# Design review: a helical minibinder for a Flavobacteriaceae antitoxin protein

The target is an antitoxin Xre/MbcA/ParS-like toxin-binding domain-containing protein from Flavobacteriaceae, or possibly one domain of it: MRKFTLSRKYFYLKYLAMTMTALMDNIPVTANPAWVIGYLNDGGFDTQHVNALKKISGANNNVLSEILGVTPKTFNAYSKDISKLKIDTKEHIILLLSLMKKGSEVFNDQEEFNEWLNSPNVFLDNKRPMEFLNTISGIKFIDSRLVAMEYGDNV

The starting design is a 92-residue minibinder with two helices: SIDEEFERRLEALMQKFRRKFKEVAAEQNRIMAEYQRNMAEAGEEDRAAEEREFSRKMREQRARLAEIRQEFEREGNELFEEYERALREAAQ

This is the structural model for those sequences.
């Protein structure tokens, strides 16, 4: 029988996994403006939101930095220090996380949702849904497509 | 053994805090659903009051979440320090 050995690295990794799970559990699937404004004004945003976006999206840093309108160097720094993030960038990240959560629920699988985001879509002029995520309006547009899918409409 | 004892304590700590985090998530979901219903039924003069109440309830949940995160971090660090101390004492 194999013994489980507690170590500093193992403890830290389990702590991080729990923190990430708790973070995503507490982001609403439909993040309305009142919730987002209150969350940001109360200082609820931290580096774990950036880390969650990296992990859940499966997108590399070049793609995420392009979506957020920043350089890859700037985006990489966000994981360590959020003091330079503008409030609209924090909002953008929160809305992306909310969208990721909704998509995973609609598709019943995070990987399948991520594949849909990265696949050319005939209803979007053969663009990938991911290409719309660089603006708040684009995120809202993709959200409406997910809502339509919940009602059995095709996207 | 020391490893087995602290592994059990770590698992208990994780389960305790997972329950606490899930309670906050459940409350947030209830608050959101109540808000959506109330706004669908609200007259124009009641909308501002519904927005203020929603914001107040969510602020309370965010404060609760912050407290739980701090408690989790504190108890985790204490457990880890106890584990390291036990290992050092056993090695002497």
């Amino acid at each position: 029988m194999r013994k489980f050995t507690l170590s500093r690295k193992y403890f830290y990794l389990k702590y991080l996994a729990m923190t990430m799970t708790a973070l995503m559990d507490n982001i609403p699937v439909t993040a309305n403006p009142a919730w987002v404004i209150g969350y940001l004004n109360d200082g609820g945003f931290d580096t774990q939101h950036v880390n969650a976006l990296k992990k859940i999206s499966g997108a590399n840093n070049n793609v995420l930095s392009e979506i957020l309108g920043v350089t890859p160097k700037t985006f990489n720094a966000y994981s360590k220090d959020i003091s330079k993030l503008k409030i609209d960038t924090k909002e953008h990240i929160i809305l992306l996380l909310s969208l990721m959560k909704k998509g995973s629920e609609v598709f019943n699988d995070q990987e399948e949702f991520n594949e849909w985001l990265n696949s050319p879509n005939v209803f979007l002029d053969n663009k990938r849904p991911m290409e719309f995520l660089n603006t708040i309006s684009g995120i809202k547009f993709i959200d409406s497509r997910l809502v339509a899918m919940e009602y059995g409409d095709n996207v | 053994s020391i490893d087995e004892e602290f592994e059990r304590r770590l698992e208990a700590l994780m389960q305790k805090f997972r329950r606490k985090f899930k309670e906050v998530a459940a409350e947030q979901n209830r608050i959101m659903a109540e808000y959506q219903r109330n706004m669908a039924e609200a007259g124009e003069e009641d909308r501002a009051a519904e927005e203020r109440e929603f914001s107040r309830k969510m602020r309370e949940q965010r404060a609760r979440l912050a407290e739980i995160r701090q408690e989790f971090e504190r108890e985790g660090n204490e457990l880890f320090e106890e584990y390291e101390r036990a290992l050092r004492e056993a090695a002497q």

The target site is mostly helical. It runs from Leu6 and Arg8, across a hydrophobic face of Phe11, Tyr15 and Met18, past polar Asp25 and Asn26, to Trp35, Tyr39 and the acidic Asp42 and Asp46.

All structures and binding outcomes here are computed, not measured. Each step makes replacements in the binder and is compared with the running best.

## Step 1: Arg62Lys

Arg62, in the second helix, has no assignable partners because the starting design cannot be placed reliably on the target. Carrying Arg62Lys, the binder is predicted to interact more weakly, and arginine stays. Placement remains uncertain, so contacts offer no explanation.

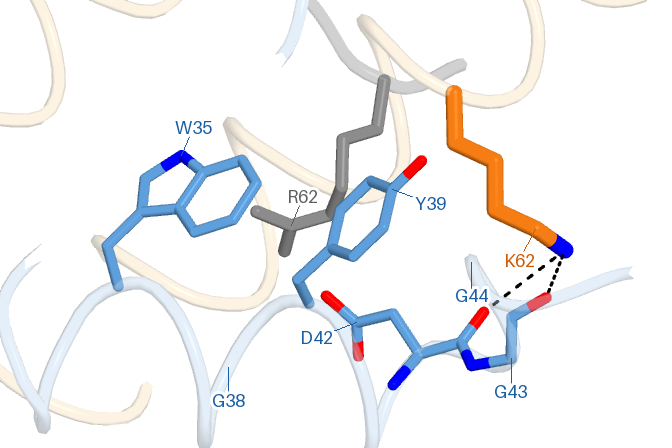
Arg62Lys, with the old side chain gray, the new one orange, and target residues including Trp35, Tyr39 and Asp42 blue. Here and below, any dashes link polar atoms that lie close in one sampled model; the description keeps to bonds found in a majority of the models.

## Step 2: Met32Ile

Met32, in the first helix, likewise has no known partner. The Met32Ile variant is modelled as seemingly no different in binding. The branched side chain leaves the docking unresolved and is not kept.

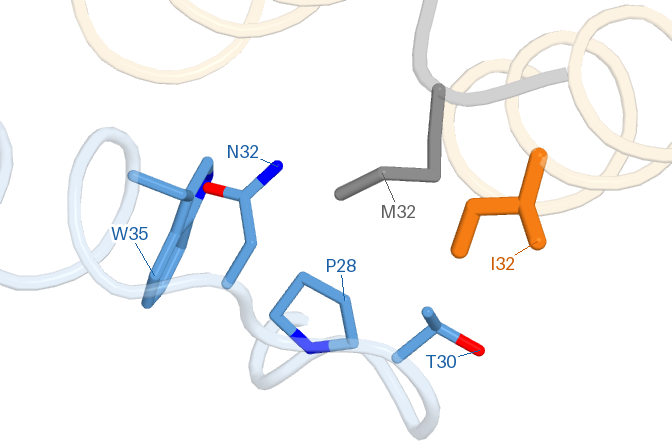
Met32Ile with target Pro28, Thr30, Asn32 and Trp35.

## Step 3: Glu84Val

Glu84 lies near the binder's C-terminus, its contacts undefined. Variant Glu84Val is predicted to behave like the running best. Trading this charge for a small hydrophobic group settles no binding mode, and glutamate remains.

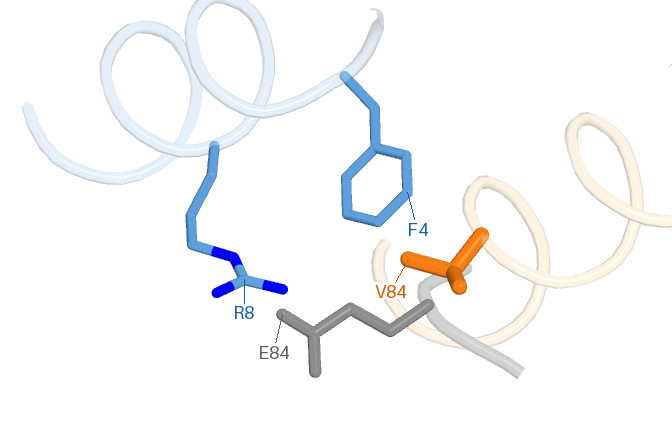
Glu84Val with target Phe4 and Arg8.

## Step 4: Asp3Leu

Asp3, at the start of the first helix, also lacks defined contacts. The expected effect of Asp3Leu is that binding gets neither stronger nor weaker. The complex is still uncertain, and the starting design stands.

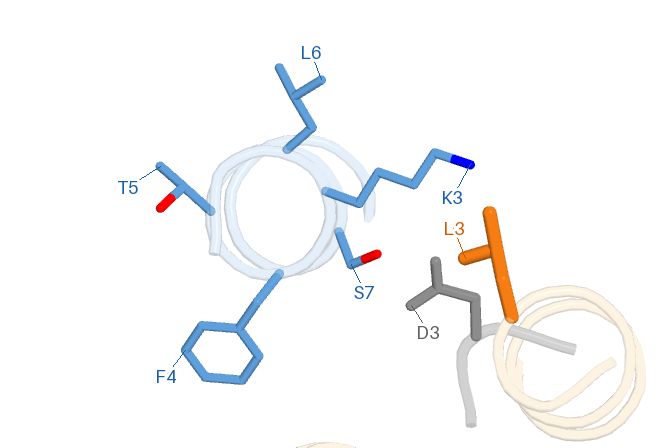
Asp3Leu with target Lys3, Phe4 and Leu6.

## Step 5: Gln28Asn

Gln28Asn shortens a first-helix amide, so far without known partners, by one methylene. Predicted affinity rises sharply, and this becomes the running best. The binder now docks in a defined way, with Asn28 hydrogen bonding to the backbone of target Asp25. The shorter side chain may fit better against this part of the target.

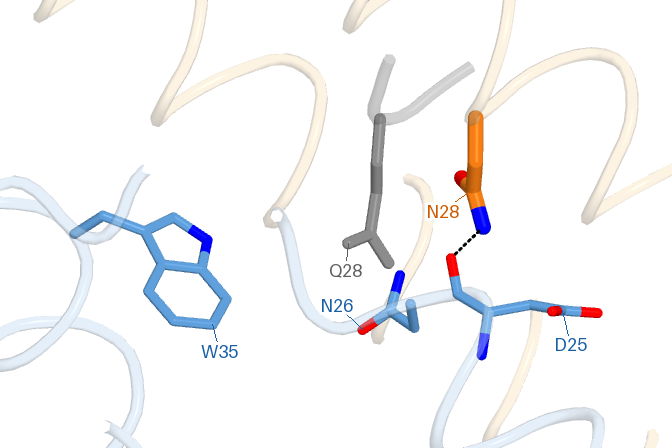
Gln28Asn with target Asp25, Asn26 and Trp35.

## Step 6: Met32Asn

Binder Met32 rests against target Pro28. With Met32Asn, the binder forms a stronger predicted interaction, and the replacement is kept. Asn32 only grazes that proline, and binder Asn28 loses its backbone hydrogen bond, so the contacts do not explain the gain. That bond appears dispensable.

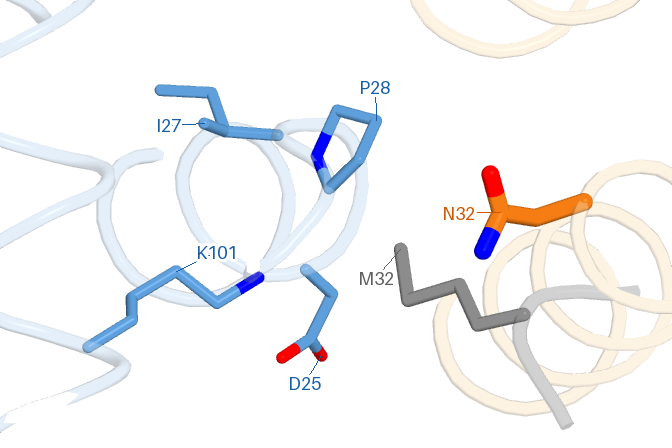
Met32Asn with target Asp25, Ile27, Pro28 and Lys101.

## Step 7: Phe17Thr, Arg62Leu, Phe72Trp and Leu87Glu

Binder Phe17 and Leu87 brush target Met18 and Arg2, respectively. Arg62 lies against target Tyr39 and forms a salt bridge with Asp42, while Phe72 covers target Phe11, Tyr15 and Met18. The combined variant is modelled as a far weaker binder and is dropped. It no longer docks reliably. Crowding by tryptophan or loss of the salt bridge could contribute, but no replacement is isolated.

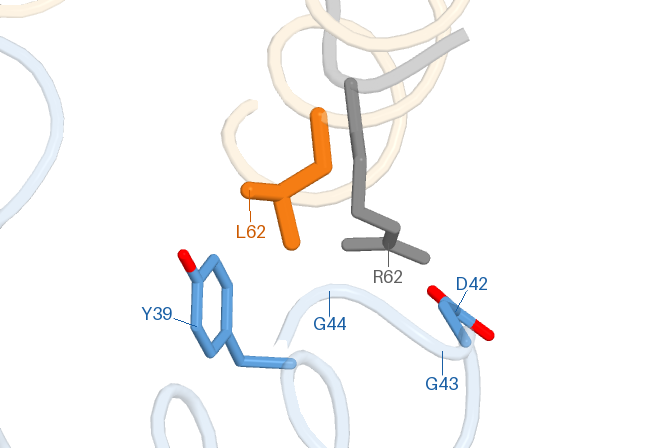
Arg62Leu with target Tyr39, Asp42 and Gly43.

## Step 8: Asp3Pro, Phe54Tyr and Gly76Met

Binder Asp3 contacts target Leu6, Phe54 sits on target Trp35, and Gly76 scarcely reaches target Phe11. The variant behaves as an improved binder in the prediction, and all three replacements carry forward.

Met76 packs against target Phe11 and Tyr15, Tyr54 adds target Ala34, and Pro3 only skims target Leu6. Elsewhere, binder Asn28 gains a hydrogen bond to target Asn26, and binder Glu7 loses its salt bridge to target Lys3. Methionine plausibly fills a gap beside the aromatic rings and suits a helix better than glycine, although the credit cannot be divided.

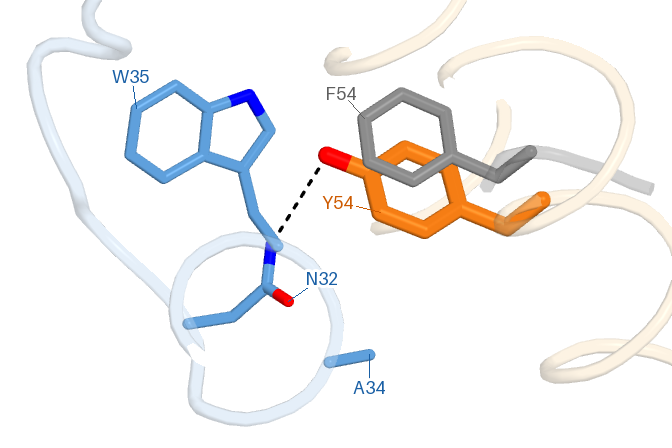
Phe54Tyr with target Asn32, Ala34 and Trp35.

## Step 9: Asn28Arg, Leu65Gly, Leu79Gln and Phe80Thr

Binder Asn28 and Leu65 meet target Asn26, Leu79 meets target Phe11, and Phe80 spans target Ser7, Arg8 and Phe11. Together the replacements are expected to leave binding about unchanged, and none is kept. Arg28 hydrogen bonds to the target backbone at Asp25 and Asn26 but approaches the like-charged target Lys101. The other three positions lose packing, which may offset the new polar contacts.

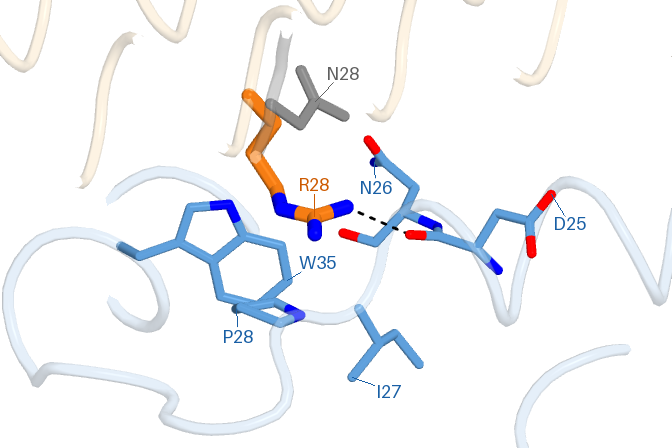
Asn28Arg with target Asp25, Asn26, Pro28 and Trp35.

## Step 10: Phe80Gln

Phe80Gln replaces the ring lying on target Ser7, Arg8 and Phe11. Computed affinity holds steady, and phenylalanine stays. Glutamine still reaches target Arg8 and Phe11, suggesting that a ring is unnecessary here.

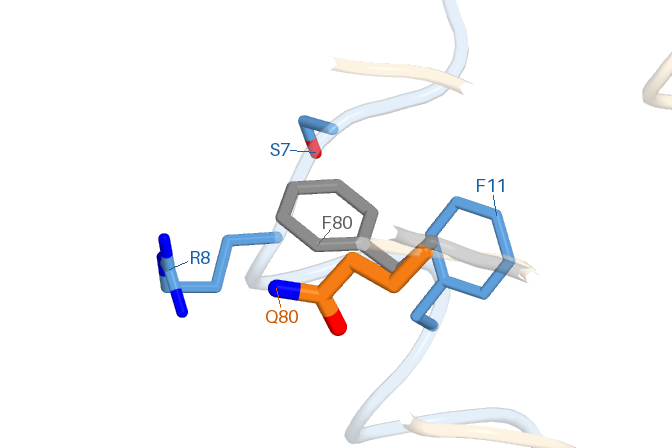
Phe80Gln with target Ser7, Arg8 and Phe11.

## Step 11: Met58Leu

Binder Met58 leans on target Trp35. Carrying Met58Leu, the binder matches the running best in predicted binding, so the replacement is set aside. Leucine meets the same ring, and either hydrophobic side chain seems adequate.

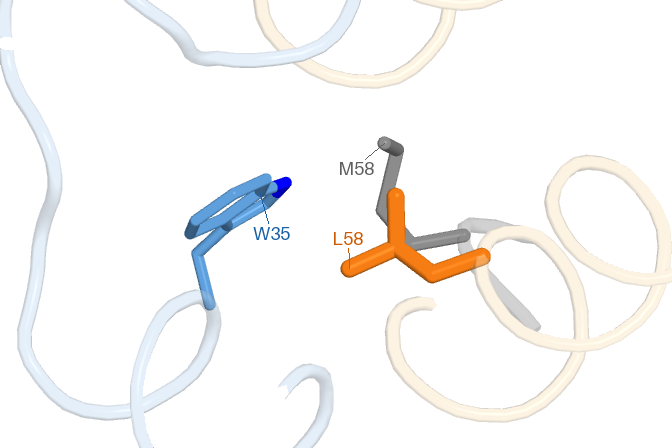
Met58Leu with target Trp35.

## Step 12: Phe6Ile, Arg59Lys and Glu73Asp

Binder Phe6 and Arg59 lightly touch target Leu6 and Asp42, respectively, and Glu73 rests on target Tyr15. Modelled with the target, the variant seems no different as a binder and is not adopted. Ile6 packs closer, Lys59 forms a salt bridge, and Asp73 adds a hydrogen bond, each with the same partner. These contacts do not explain the lack of gain.

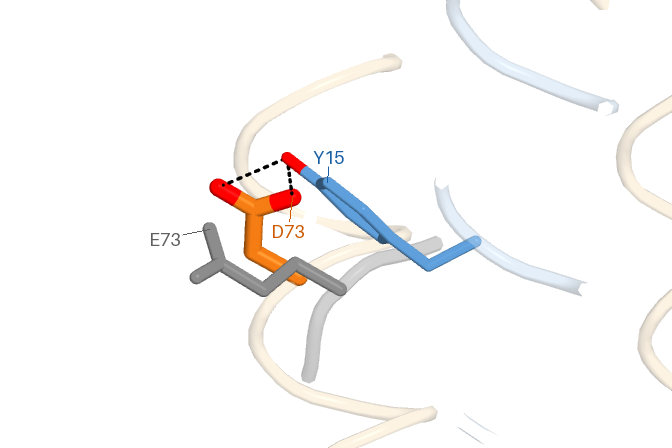
Glu73Asp with target Tyr15.

## Step 13: Arg62Phe

Binder Arg62 lies along target Gly38 and Tyr39 and pairs with the charge of Asp42. Variant Arg62Phe is computed to be an equivalent binder, and arginine is retained. The ring extends the contact to target Trp35 and Gly43, perhaps compensating for the lost salt bridge.

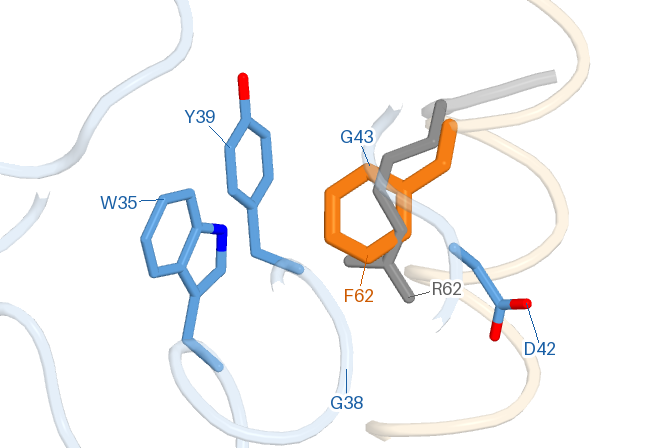
Arg62Phe with target Trp35, Gly38, Tyr39 and Asp42.

## Step 14: Phe80Trp

Binder Phe80 still covers target Ser7, Arg8 and Phe11. The predicted effect of Phe80Trp is neither stronger nor weaker binding, and it is not kept. Tryptophan has the same partners, so its extra surface may go unused.

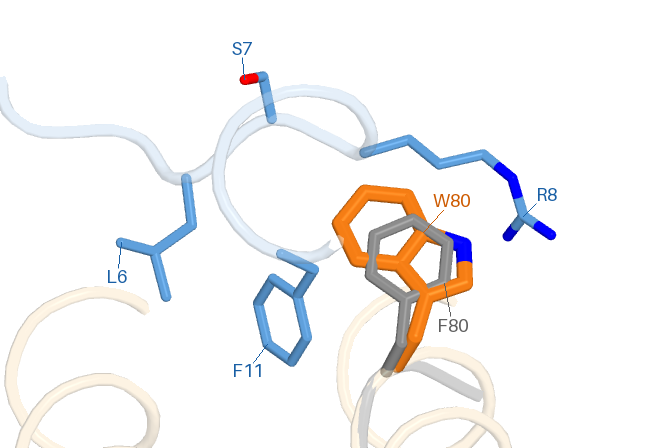
Phe80Trp with target Leu6, Ser7, Arg8 and Phe11.

## Step 15: Met14Tyr

Met14Tyr alters a first-helix residue packed against target Lys14 and Met18. Predicted affinity falls, and methionine remains. Tyrosine touches the same residues, so the cause is unclear, though a rigid ring may fit less well than a flexible chain.

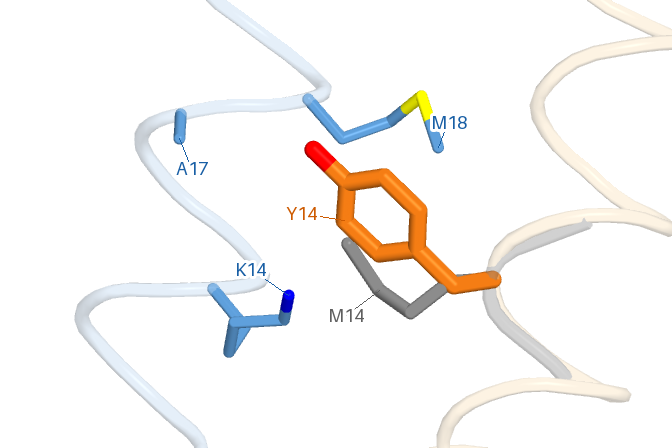
Met14Tyr with target Lys14, Ala17 and Met18.

## Step 16: Phe80Leu

Phe80Leu puts an aliphatic group where the ring meets target Ser7, Arg8 and Phe11. The modelled interaction matches that of the running best, which stands. Like glutamine, leucine retains target Arg8 and Phe11, and that seems sufficient.

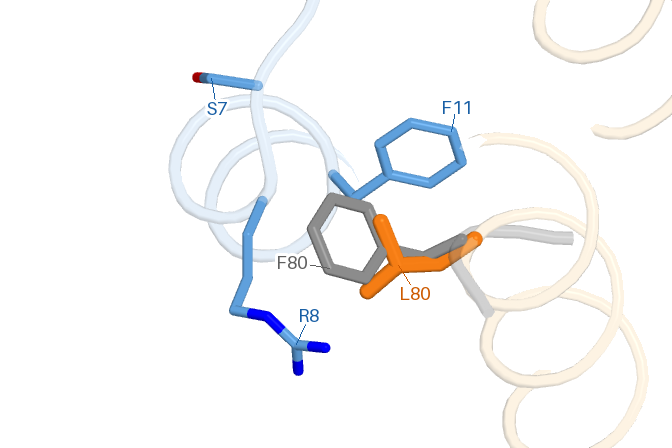
Phe80Leu with target Ser7, Arg8 and Phe11.

## Step 17: Gln36Glu, Arg59Lys, Arg62Phe and Ala66Arg

Binder Gln36 and Arg59 graze target Thr30 and Asp42, respectively. Arg62 holds the salt bridge to target Asp42, and Ala66 has no consistent partner. The variant is modelled as a stronger binder, and all four replacements are kept.

Phe62 covers target Trp35, Gly38, Tyr39 and Asp42, while binder Arg66 takes over the salt bridge. Glu36 and Lys59 make no lasting contact. Since Arg62Phe alone is neutral, the gain may come from having both ring packing and a charge pair, but Ala66Arg is not tested separately.

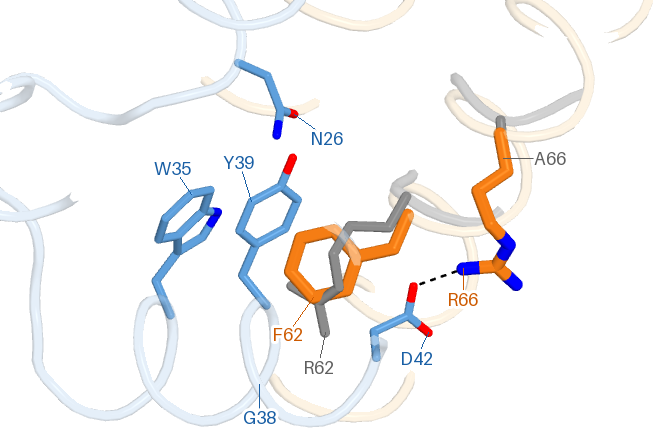
Arg62Phe and Ala66Arg with target Trp35, Gly38, Tyr39 and Asp42.

## Step 18: Phe80Trp

In the new running best, Phe80 again contacts target Ser7, Arg8 and Phe11. Variant Phe80Trp is predicted to bind equivalently and is left out. Tryptophan keeps those partners. Added packing elsewhere may balance the loss of binder Glu84's salt bridge to target Arg8.

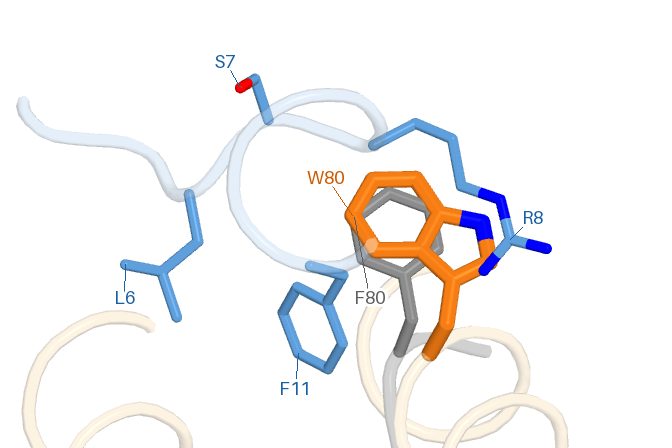
Phe80Trp with target Leu6, Ser7, Arg8 and Phe11.

## The final design

The overall best comes from step 17, with a confidently modelled interface and far stronger predicted binding than the start. It carries Asp3Pro, Gln28Asn, Met32Asn, Gln36Glu, Phe54Tyr, Arg59Lys, Arg62Phe, Ala66Arg and Gly76Met.

Its sequence is: SIPEEFERRLEALMQKFRRKFKEVAAENNRINAEYERNMAEAGEEDRAAEEREYSRKMKEQFARLREIRQEFEREMNELFEEYERALREAAQ

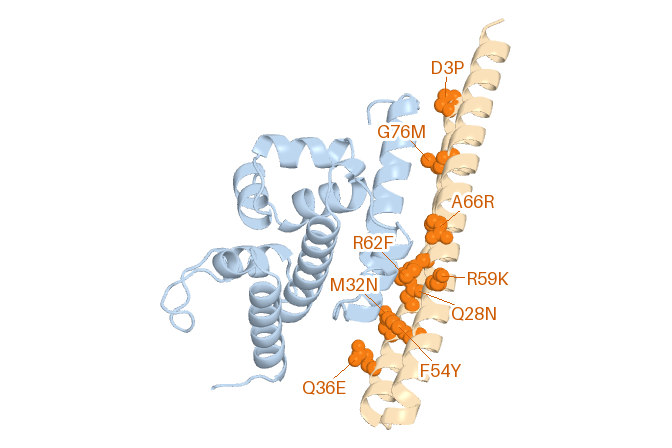
The whole final complex, with the target pale blue, the binder pale orange, and side chains that differ from the start as orange spheres.

## What this target wants

The predictions favor hydrophobic cover on two patches. Binder Leu10, Met14, Phe21, Phe72, Met76 and Leu79 line the target face formed by Phe11, Tyr15 and Met18. Binder Tyr54, Met58 and Phe62 gather around target Trp35.

Between the patches, they favor short polar side chains. Asparagines at binder positions 28 and 32 give the only gains traced to single replacements, and Asn28 ends up hydrogen bonded to target Asn26. Complementary charges complete the modelled interface, with binder Lys22, Arg66, Arg69 and Glu84 pairing with target Asp25, Asp42, Asp46 and Arg8, respectively.

Binder position 80 tolerates varied side chains without predicted benefit, and extra contacts alone are a poor guide. The predictions disfavor tyrosine at 14, lysine at 62 (tried only in the starting design), and the combination of Phe17Thr, Arg62Leu, Phe72Trp and Leu87Glu. Near target Asp42, they favor an aromatic ring at binder position 62 with an arginine one helical turn along.